# Side-chain recognition between a minibinder and a Bacteroidales protein

The starting design is an 85-residue helical minibinder, and its target is a receptor ligand binding region domain-containing protein from Bacteroidales.

Target sequence: MVTLNIARINASSPYVLTPSRRPLFYDFITDYGIDYNIGFTSSDLLPDVEAYEFMITNPSHRKSPRDPKLRQTILTLIYEFFRWKEAVMFYICETGDNRQEHRSRLFESWFRSSGYRTSFALFTAEIPDENGIQNYVAVILRPDHPRFAFIAQLFSDTIELFRDKPEQ

Starting design: SEAKELAEKVLEAVLKYFEKNPDWKKRVEKEFSEEKLLETFEEIAKSDTDRTIVDFIIEGIEGELVTEEIFQNFLELIRLFAKRL

Predicted structure:
């Protein structure tokens, strides 16, 4: 069961997060006046594993300039999520869209540059959806997750099932 | 084969790690010969569609991030994939 401590997040986050209507979702506005909704939603991609898809949207669809405070705000929320030893996070994006591939590489770069790169395991794969469009899938979890080996094997098996599945 | 080449790299990294960690060496060798480890790592490499599990093993070992909990998880990973053989 995931629990996020908003007071702890806001103690170090450059932008102040406020609870949104959806559980585990938060709102903030950047110094540029750009609104974001960020959070986690339950995923059933891995059977019998409590996992969450990380989501970030900018409801006004305004393009943000480079914003180090935005990066740090996102990382602060993600680090709070991973205080829970059994945290499992998904990040899913379509390939073949330069913006989606860019976001995937940016996400990995954030973990590498954060000083926490070696505190997390990152597993990735590319799988087709029902229309044959490839999607990058990343699973992030702590190496000390009590079910780590099971989850790694389950991810591997699940990806192979999606790749073997006929596309109609 | 590409999976075999990756498995040999993983085994090399693991054996180098064992030089610094005799307790963990003994615990792994109790269950697995080098031949069995190589076969298991090859099975992992075949299953690792983007080689991220293999990369995690190498990076974790080289980064000295292995605690007792992480080592137990690593050993269980080997056990689970060895059952496929």
């Amino acid at each position: 069961m995931v629990t996020l401590n908003i007071a702890r997040i806001n103690a170090s986050s450059p932008y102040v997060l406020t609870p949104s209507r959806r559980p585990l979702f938060y709102d903030f506005i950047t110094d540029y006046g750009i609104d974001y909704n960020i959070g986690f939603t339950s995923s059933d991609l891995l059977p019998d594993v409590e996992a969450y898809e990380f989501m970030i949207t900018n409801p006004s669809h305004r393009k943000s300039p480079r914003d180090p405070k935005l990066r740090q705000t996102i990382l602060t929320l993600i680090y709070e999520f991973f205080r829970w030893k059994e945290a499992v996070m998904f990040y899913i994006c379509e390939t073949g869209d330069n913006r989606q591939e860019h976001r995937s590489r940016l996400f990995e770069s954030w973990f590498r540059s954060s000083g926490y790169r070696t505190s997390f395991a990152l597993f990735t794969a590319e799988i087709p959806d029902e229309n044959g469009i490839q999607n990058y899938v990343a699973v992030i979890l702590r190496p000390d997750h009590p079910r780590f080996a099971f989850i790694a094997q389950l991810f591997s098996d699940t990806i192979e099932l999606f790749r073997d599945k006929p596309e109609q | 084969s590409e999976a075999k080449e990756l498995a040999e790299k993983v085994l090399e990294a693991v054996l180098k790690y064992f030089e610094k960690n005799p307790d963990w060496k003994k615990r792994v060798e109790k269950e697995f010969s080098e031949e069995k480890l190589l076969e298991t790592f090859e099975e992992i490499a075949k299953s690792d569609t983007d080689r991220t599990i293999v990369d995690f093993i190498i990076e974790g070992i080289e980064g000295e991030l292995v605690t007792e909990e992480i080592f137990q998880n690593f050993l269980e990973l080997i056990r689970l994939f060895a059952k496929r053989l």

Every structure and effect on binding described here is computed by prediction, and none is measured.

The binder presents its fourth and fifth helices to the target. Helix 4 lies against a target strand spanning Ala121 to Thr124. Helix 5 runs from the target loop around Pro143 along the target helix bearing Phe148, Ala149 and Gln153, with a salt bridge near each end. Each variant is compared with the parent sequence, the best design up to that point.

## 1. p.Glu76Trp and p.Arg84Glu

In helix 5, binder Glu76 rests against target Ala149, while binder Arg84 forms a salt bridge with target Asp157. With tryptophan and glutamate in their places, the variant ranks worse and cannot be reliably placed on the target. Charge reversal beside Asp157 is a plausible cause, but the bulky tryptophan may also contribute.

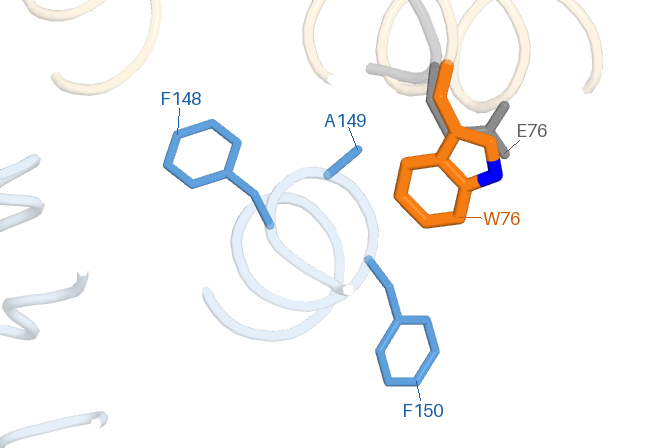
The p.Glu76Trp swap, overlaid on the parent pose near target Phe148, Ala149 and Phe150, with the old side chain gray, the new one orange and target residues blue. These views use one predicted model apiece and draw its polar contacts as dashes; some don't hold up in repeat predictions, and the text doesn't count them.

## 2. p.Phe56Val

Binder Phe56, in helix 4, meets a hydrophobic patch of target Ala121, Phe123, Pro143 and Phe148. Shrinking it to valine is predicted to impair binding. No dependable pose emerges; valine is probably too short to span the patch.

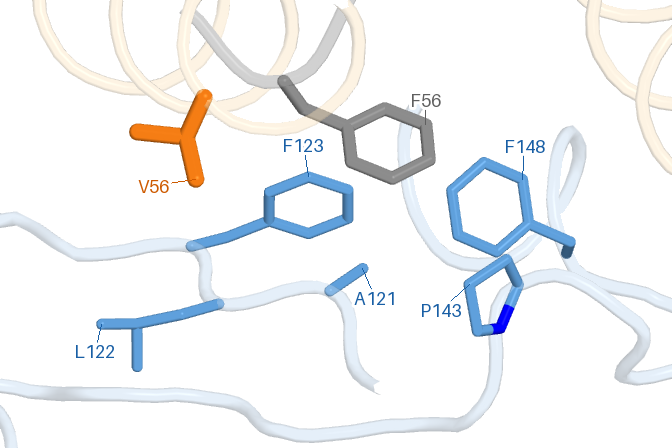
The p.Phe56Val swap, overlaid on the parent pose beside target Ala121, Phe123, Pro143 and Phe148.

## 3. p.Phe81Asp

Aspartate replaces binder Phe81, which touches target Gln153 from helix 5. The variant scores below the parent sequence. Its placement is uncertain, though a short, charged side chain presumably substitutes poorly for a broad nonpolar ring.

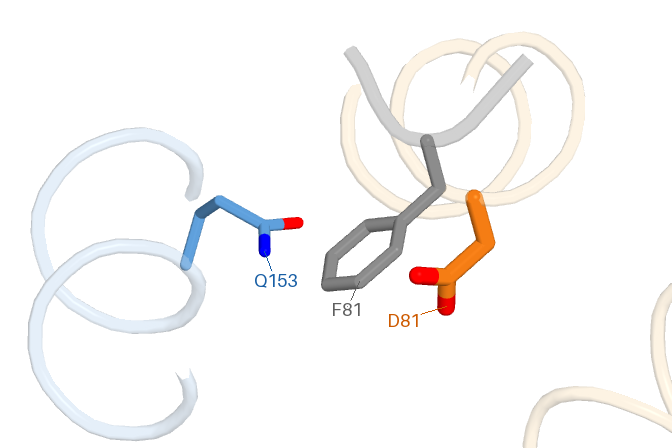
The p.Phe81Asp swap beside target Gln153.

## 4. p.Gly60Gln and p.Phe81Trp

Binder Gly60, in helix 4, has no lasting target contact and becomes glutamine, while Phe81, against target Gln153, becomes tryptophan. This pair ranks far better, and both swaps enter the parent sequence.

Gln60 hydrogen-bonds to the backbone of target Thr118, whereas Trp81 only grazes Gln153. Binder Phe56, Phe74 and Leu77 gain contacts with target Phe120, Phe148 and Ala152, respectively, although binder Thr52 loses its bond to the backbone of target Thr124. Glutamine may anchor helix 4, but this variant cannot separate the two swaps.

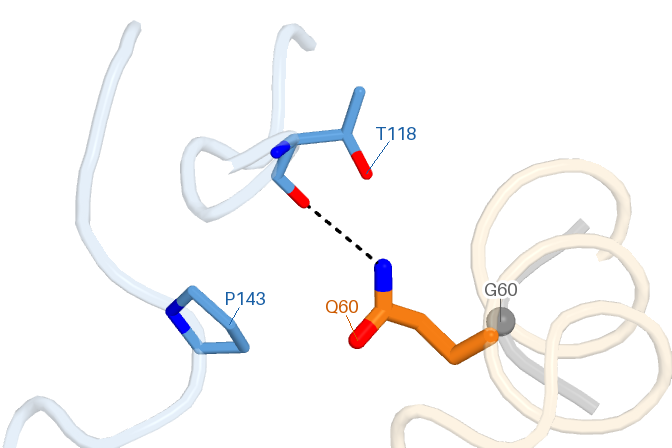
The p.Gly60Gln swap near target Thr118 and Pro143.

## 5. p.Leu80Val

Binder Leu80, in helix 5, lies against target Ala149 and Gln153. Valine here leaves the ranking essentially unchanged and is not kept. It retains only the Gln153 contact, while helix 4 gains some contacts and loses others, perhaps with little net effect.

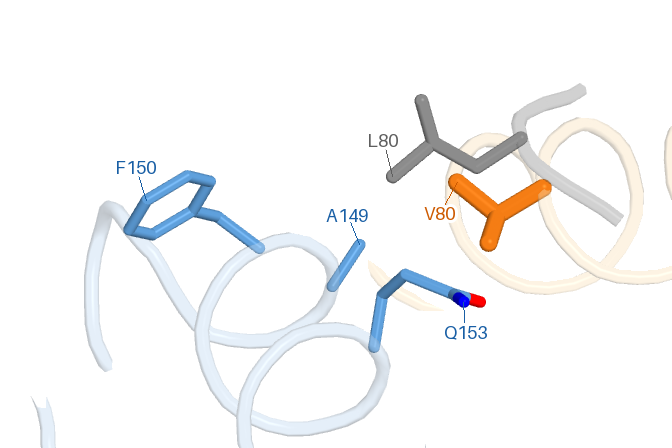
The p.Leu80Val swap beside target Ala149, Phe150 and Gln153.

## 6. p.Thr52Gln

In the parent sequence, binder Thr52 of helix 4 just brushes target Phe123 and Thr124. Glutamine is predicted to improve binding and is carried forward. It settles against both residues and hydrogen-bonds to the backbone and side chain of Thr124. Its longer reach probably suits this strand, outweighing the loss of a salt bridge from binder Asp48 to target Arg163 and of binder Leu77's contact with target Ala152.

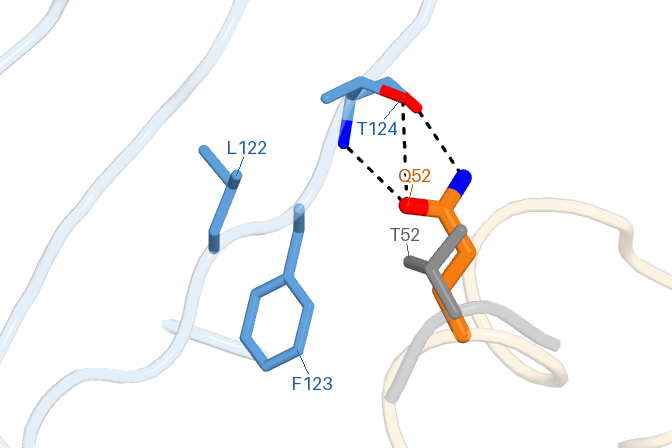
The p.Thr52Gln swap along target Leu122, Phe123 and Thr124.

## 7. p.Thr49Met and p.Arg84Asn

Binder Thr49, in helix 4, now contacts target Phe155 and Ser156; binder Arg84 touches target Gln153 and pairs with Asp157. Swapping in methionine and asparagine gives a variant that scores below its parent. Met49 keeps the same partners, but Asn84 has no steady ones. The missing salt bridge is the likelier cause, despite a new hydrogen bond from binder Trp81 to Gln153, though neither swap is tested alone.

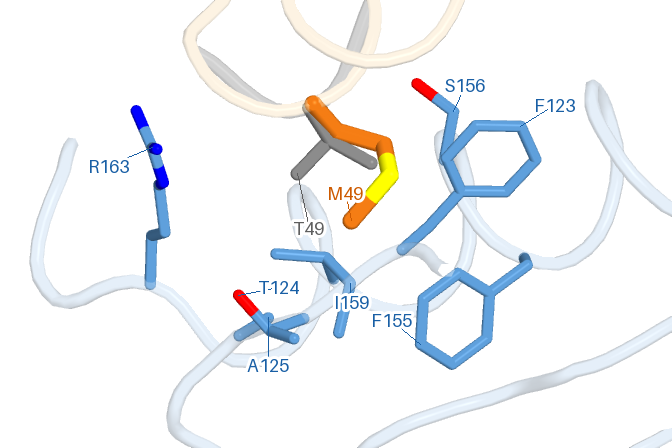
The p.Thr49Met swap near target Phe155, Ser156, Ile159 and Arg163.

## 8. p.Ile70Glu

From helix 5, binder Ile70 leans on the target loop at Pro143 and Asp144. With glutamate there, the design ranks far worse. Both contacts persist, but binder Phe74 loses target Phe148. The likely problem is chemical: a carboxylate now adjoins a nonpolar proline ring and another negative charge.

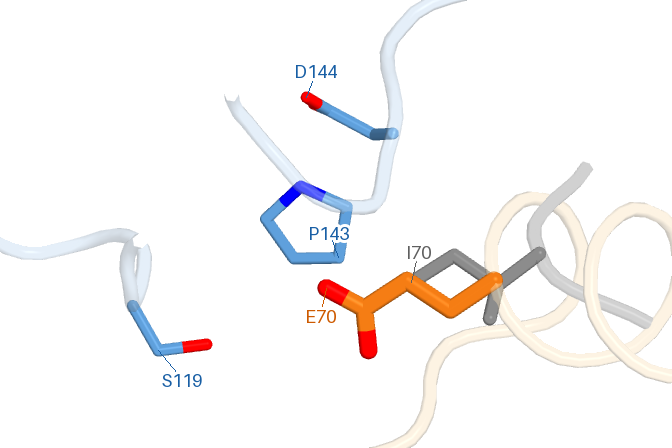
The p.Ile70Glu swap beside target Pro143 and Asp144.

## 9. p.Phe56Ile

Isoleucine replaces binder Phe56, which now reaches target Phe120, Ala121, Phe123, Pro143 and Phe148. The swap is predicted to impair binding. Ile56 holds only Ala121 and Phe123. Binder Gln60 picks up Pro143, but binder Phe74 and Arg84 lose target Phe148 and Asp157, respectively. As with valine, a smaller branched side chain seems unable to replace the ring.

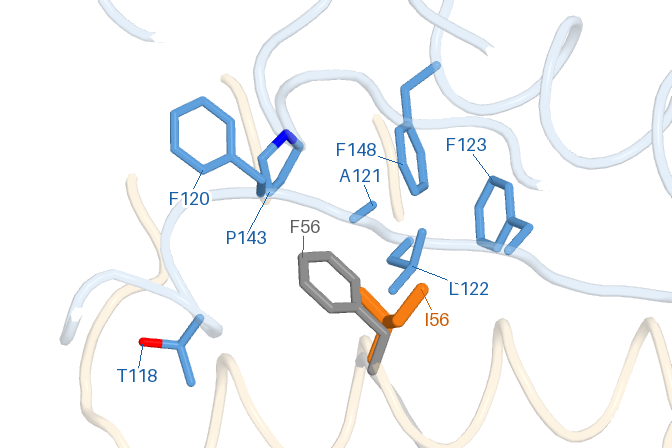
The p.Phe56Ile swap among target Phe120, Ala121, Phe123, Pro143 and Phe148.

## 10. p.Leu80Tyr

Binder Leu80, still against target Ala149 and Gln153, becomes tyrosine. The result ranks worse. Tyr80 keeps Ala149 but trades Gln153 for target Phe150, while binder Trp81 hydrogen-bonds to Gln153. Since valine is tolerated, the site may prefer a modest aliphatic side chain that stays against Gln153.

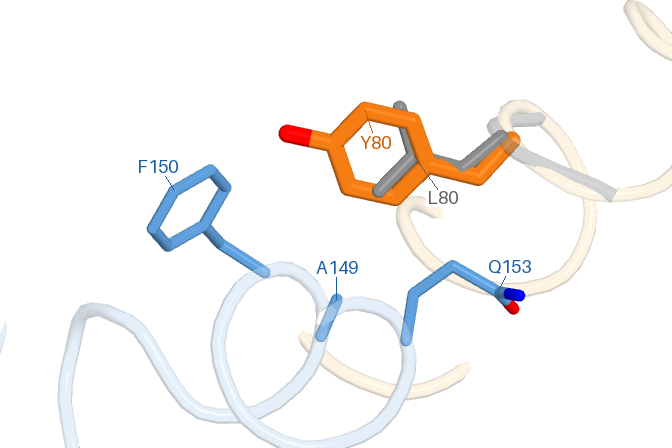
The p.Leu80Tyr swap beside target Ala149, Phe150 and Gln153.

## 11. p.Asn73Met

Binder Asn73, in helix 5, hydrogen-bonds to the backbone of target Pro143 and His145 and touches Phe148. The methionine variant scores far below the parent sequence, with no trustworthy docking arrangement. Methionine lacks the amide needed for those bonds, which probably hold the helix in register with the loop.

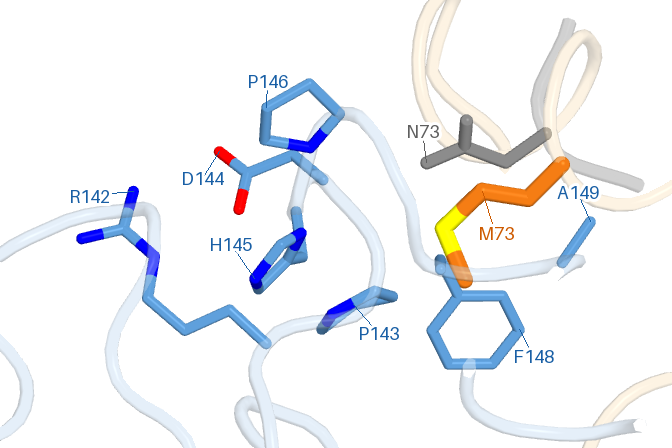
The p.Asn73Met swap, overlaid on the parent pose near target Pro143, His145 and Phe148.

## 12. p.Asp50Gly

Binder Asp50, in helix 4, hydrogen-bonds to target Ser156. Removing its side chain is predicted to improve binding, and glycine joins the parent sequence. Gly50 hardly reaches Ser156, but binder Trp81 now nestles against target Gln153 and Ser156. The aspartate may have obstructed that fit, or cost more to desolvate than its bond repaid.

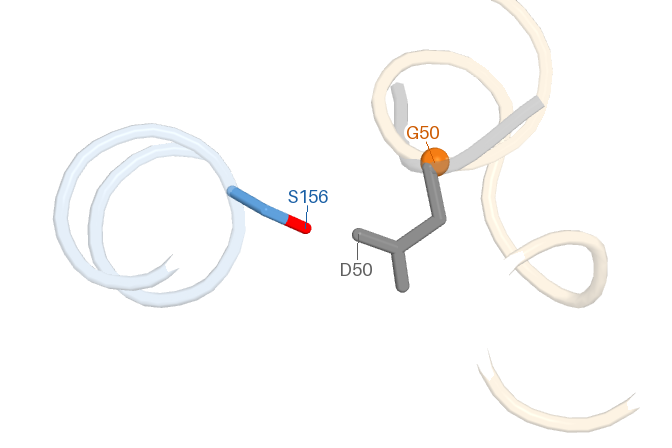
The p.Asp50Gly swap beside target Ser156.

## 13. p.Gln52Thr and p.Ile53Phe

Binder Gln52, bonded to target Thr124, reverts to threonine, and neighbouring Ile53, against target Phe123 and Ala152, becomes phenylalanine. Together they rank worse. Thr52 touches only Phe123. Phe53 meets target Phe123 and Phe148, both of which binder Phe56 loses. The lost hydrogen bonds probably matter, given variant 6, and the two binder rings may also compete for space.

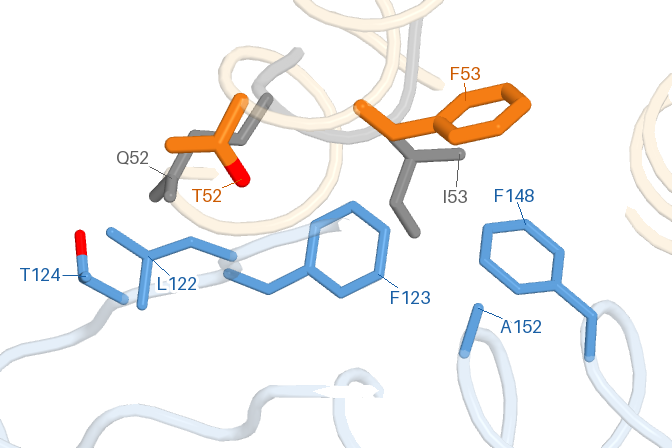
The p.Gln52Thr and p.Ile53Phe swaps near target Phe123, Thr124, Phe148 and Ala152.

## 14. p.Tyr17Glu and p.Trp81Phe

Binder Tyr17, in helix 1, has no stable target contact and becomes glutamate; binder Trp81, against target Gln153 and Ser156, returns to phenylalanine. The variant scores about level with the parent sequence, which is retained. Glu17 also lacks a steady partner, and Phe81 keeps only Gln153. Either ring appears adequate, hinting, without isolating it, that Gln60 supplies much of the gain in variant 4.

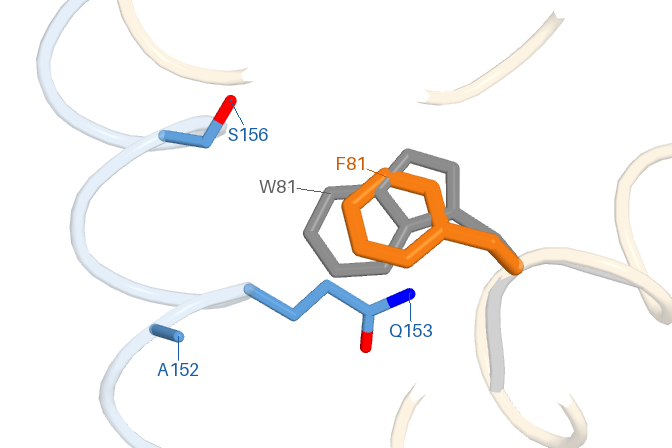
The p.Trp81Phe swap beside target Ala152, Gln153 and Ser156.

## 15. p.Ile53Arg

Arginine replaces binder Ile53 where it meets target Phe123 and Ala152. This swap is predicted to impair binding. Arg53 keeps both contacts and adds hydrogen bonds to target Gln153 and Ser156. However, binder Trp81 exchanges its close fit against those residues for a hydrogen bond to Gln153, and binder Thr49 loses target Phe155. The added bonds apparently fail to repay crowding a charge into a largely nonpolar site.

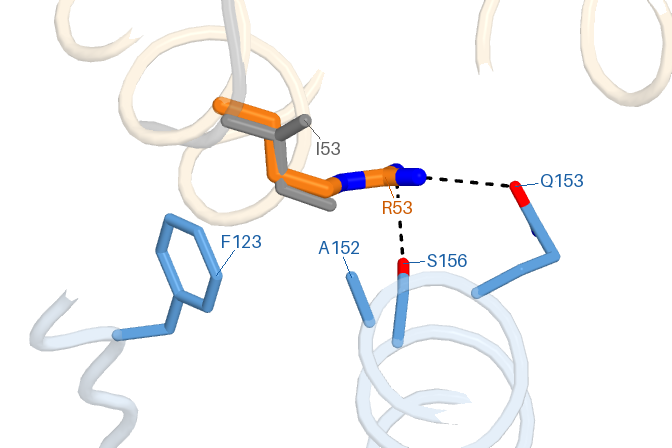
The p.Ile53Arg swap among target Phe123, Ala152, Gln153 and Ser156.

## What the target asks of a binder

The best design is variant 12, which carries p.Asp50Gly, p.Thr52Gln, p.Gly60Gln and p.Phe81Trp. It ranks far better than the start, and its interface is predicted with confidence.

Final design: SEAKELAEKVLEAVLKYFEKNPDWKKRVEKEFSEEKLLETFEEIAKSDTGRQIVDFIIEQIEGELVTEEIFQNFLELIRLWAKRL

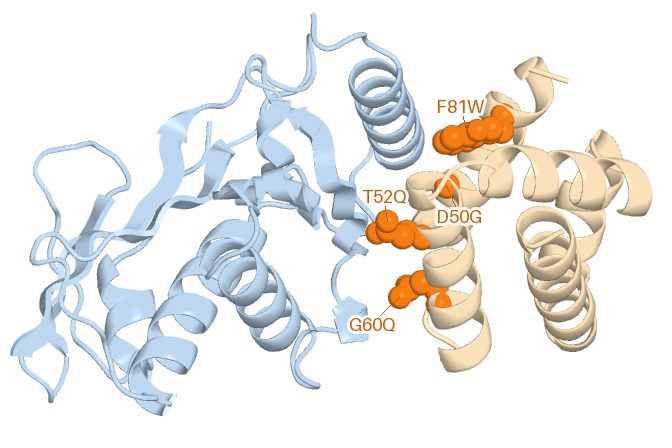
The final complex, with the target pale blue, the binder pale orange and side chains that differ from the start as orange spheres.

The predictions favor a nonpolar centre, with binder Phe56 spanning the target patch around Phe123, Pro143 and Phe148, flanked by binder Ile53 and Ile70. Around it they favor amides that reach the target backbone: binder Gln52 to Thr124, Asn73 to Pro143 and His145, and probably Gln60 to Thr118. Facing the target helix, the preferred binder has glycine at 50, a modest aliphatic residue at 80, an aromatic ring at 81 and probably a positive charge at 84, opposite target Asp157.

The predictions disfavor smaller branched residues at binder position 56, acids at 70 or 81, arginine at 53, tyrosine at 80 and loss of the amide at 73. An extra hydrogen bond appears worthwhile only when it leaves the surrounding nonpolar fit largely intact.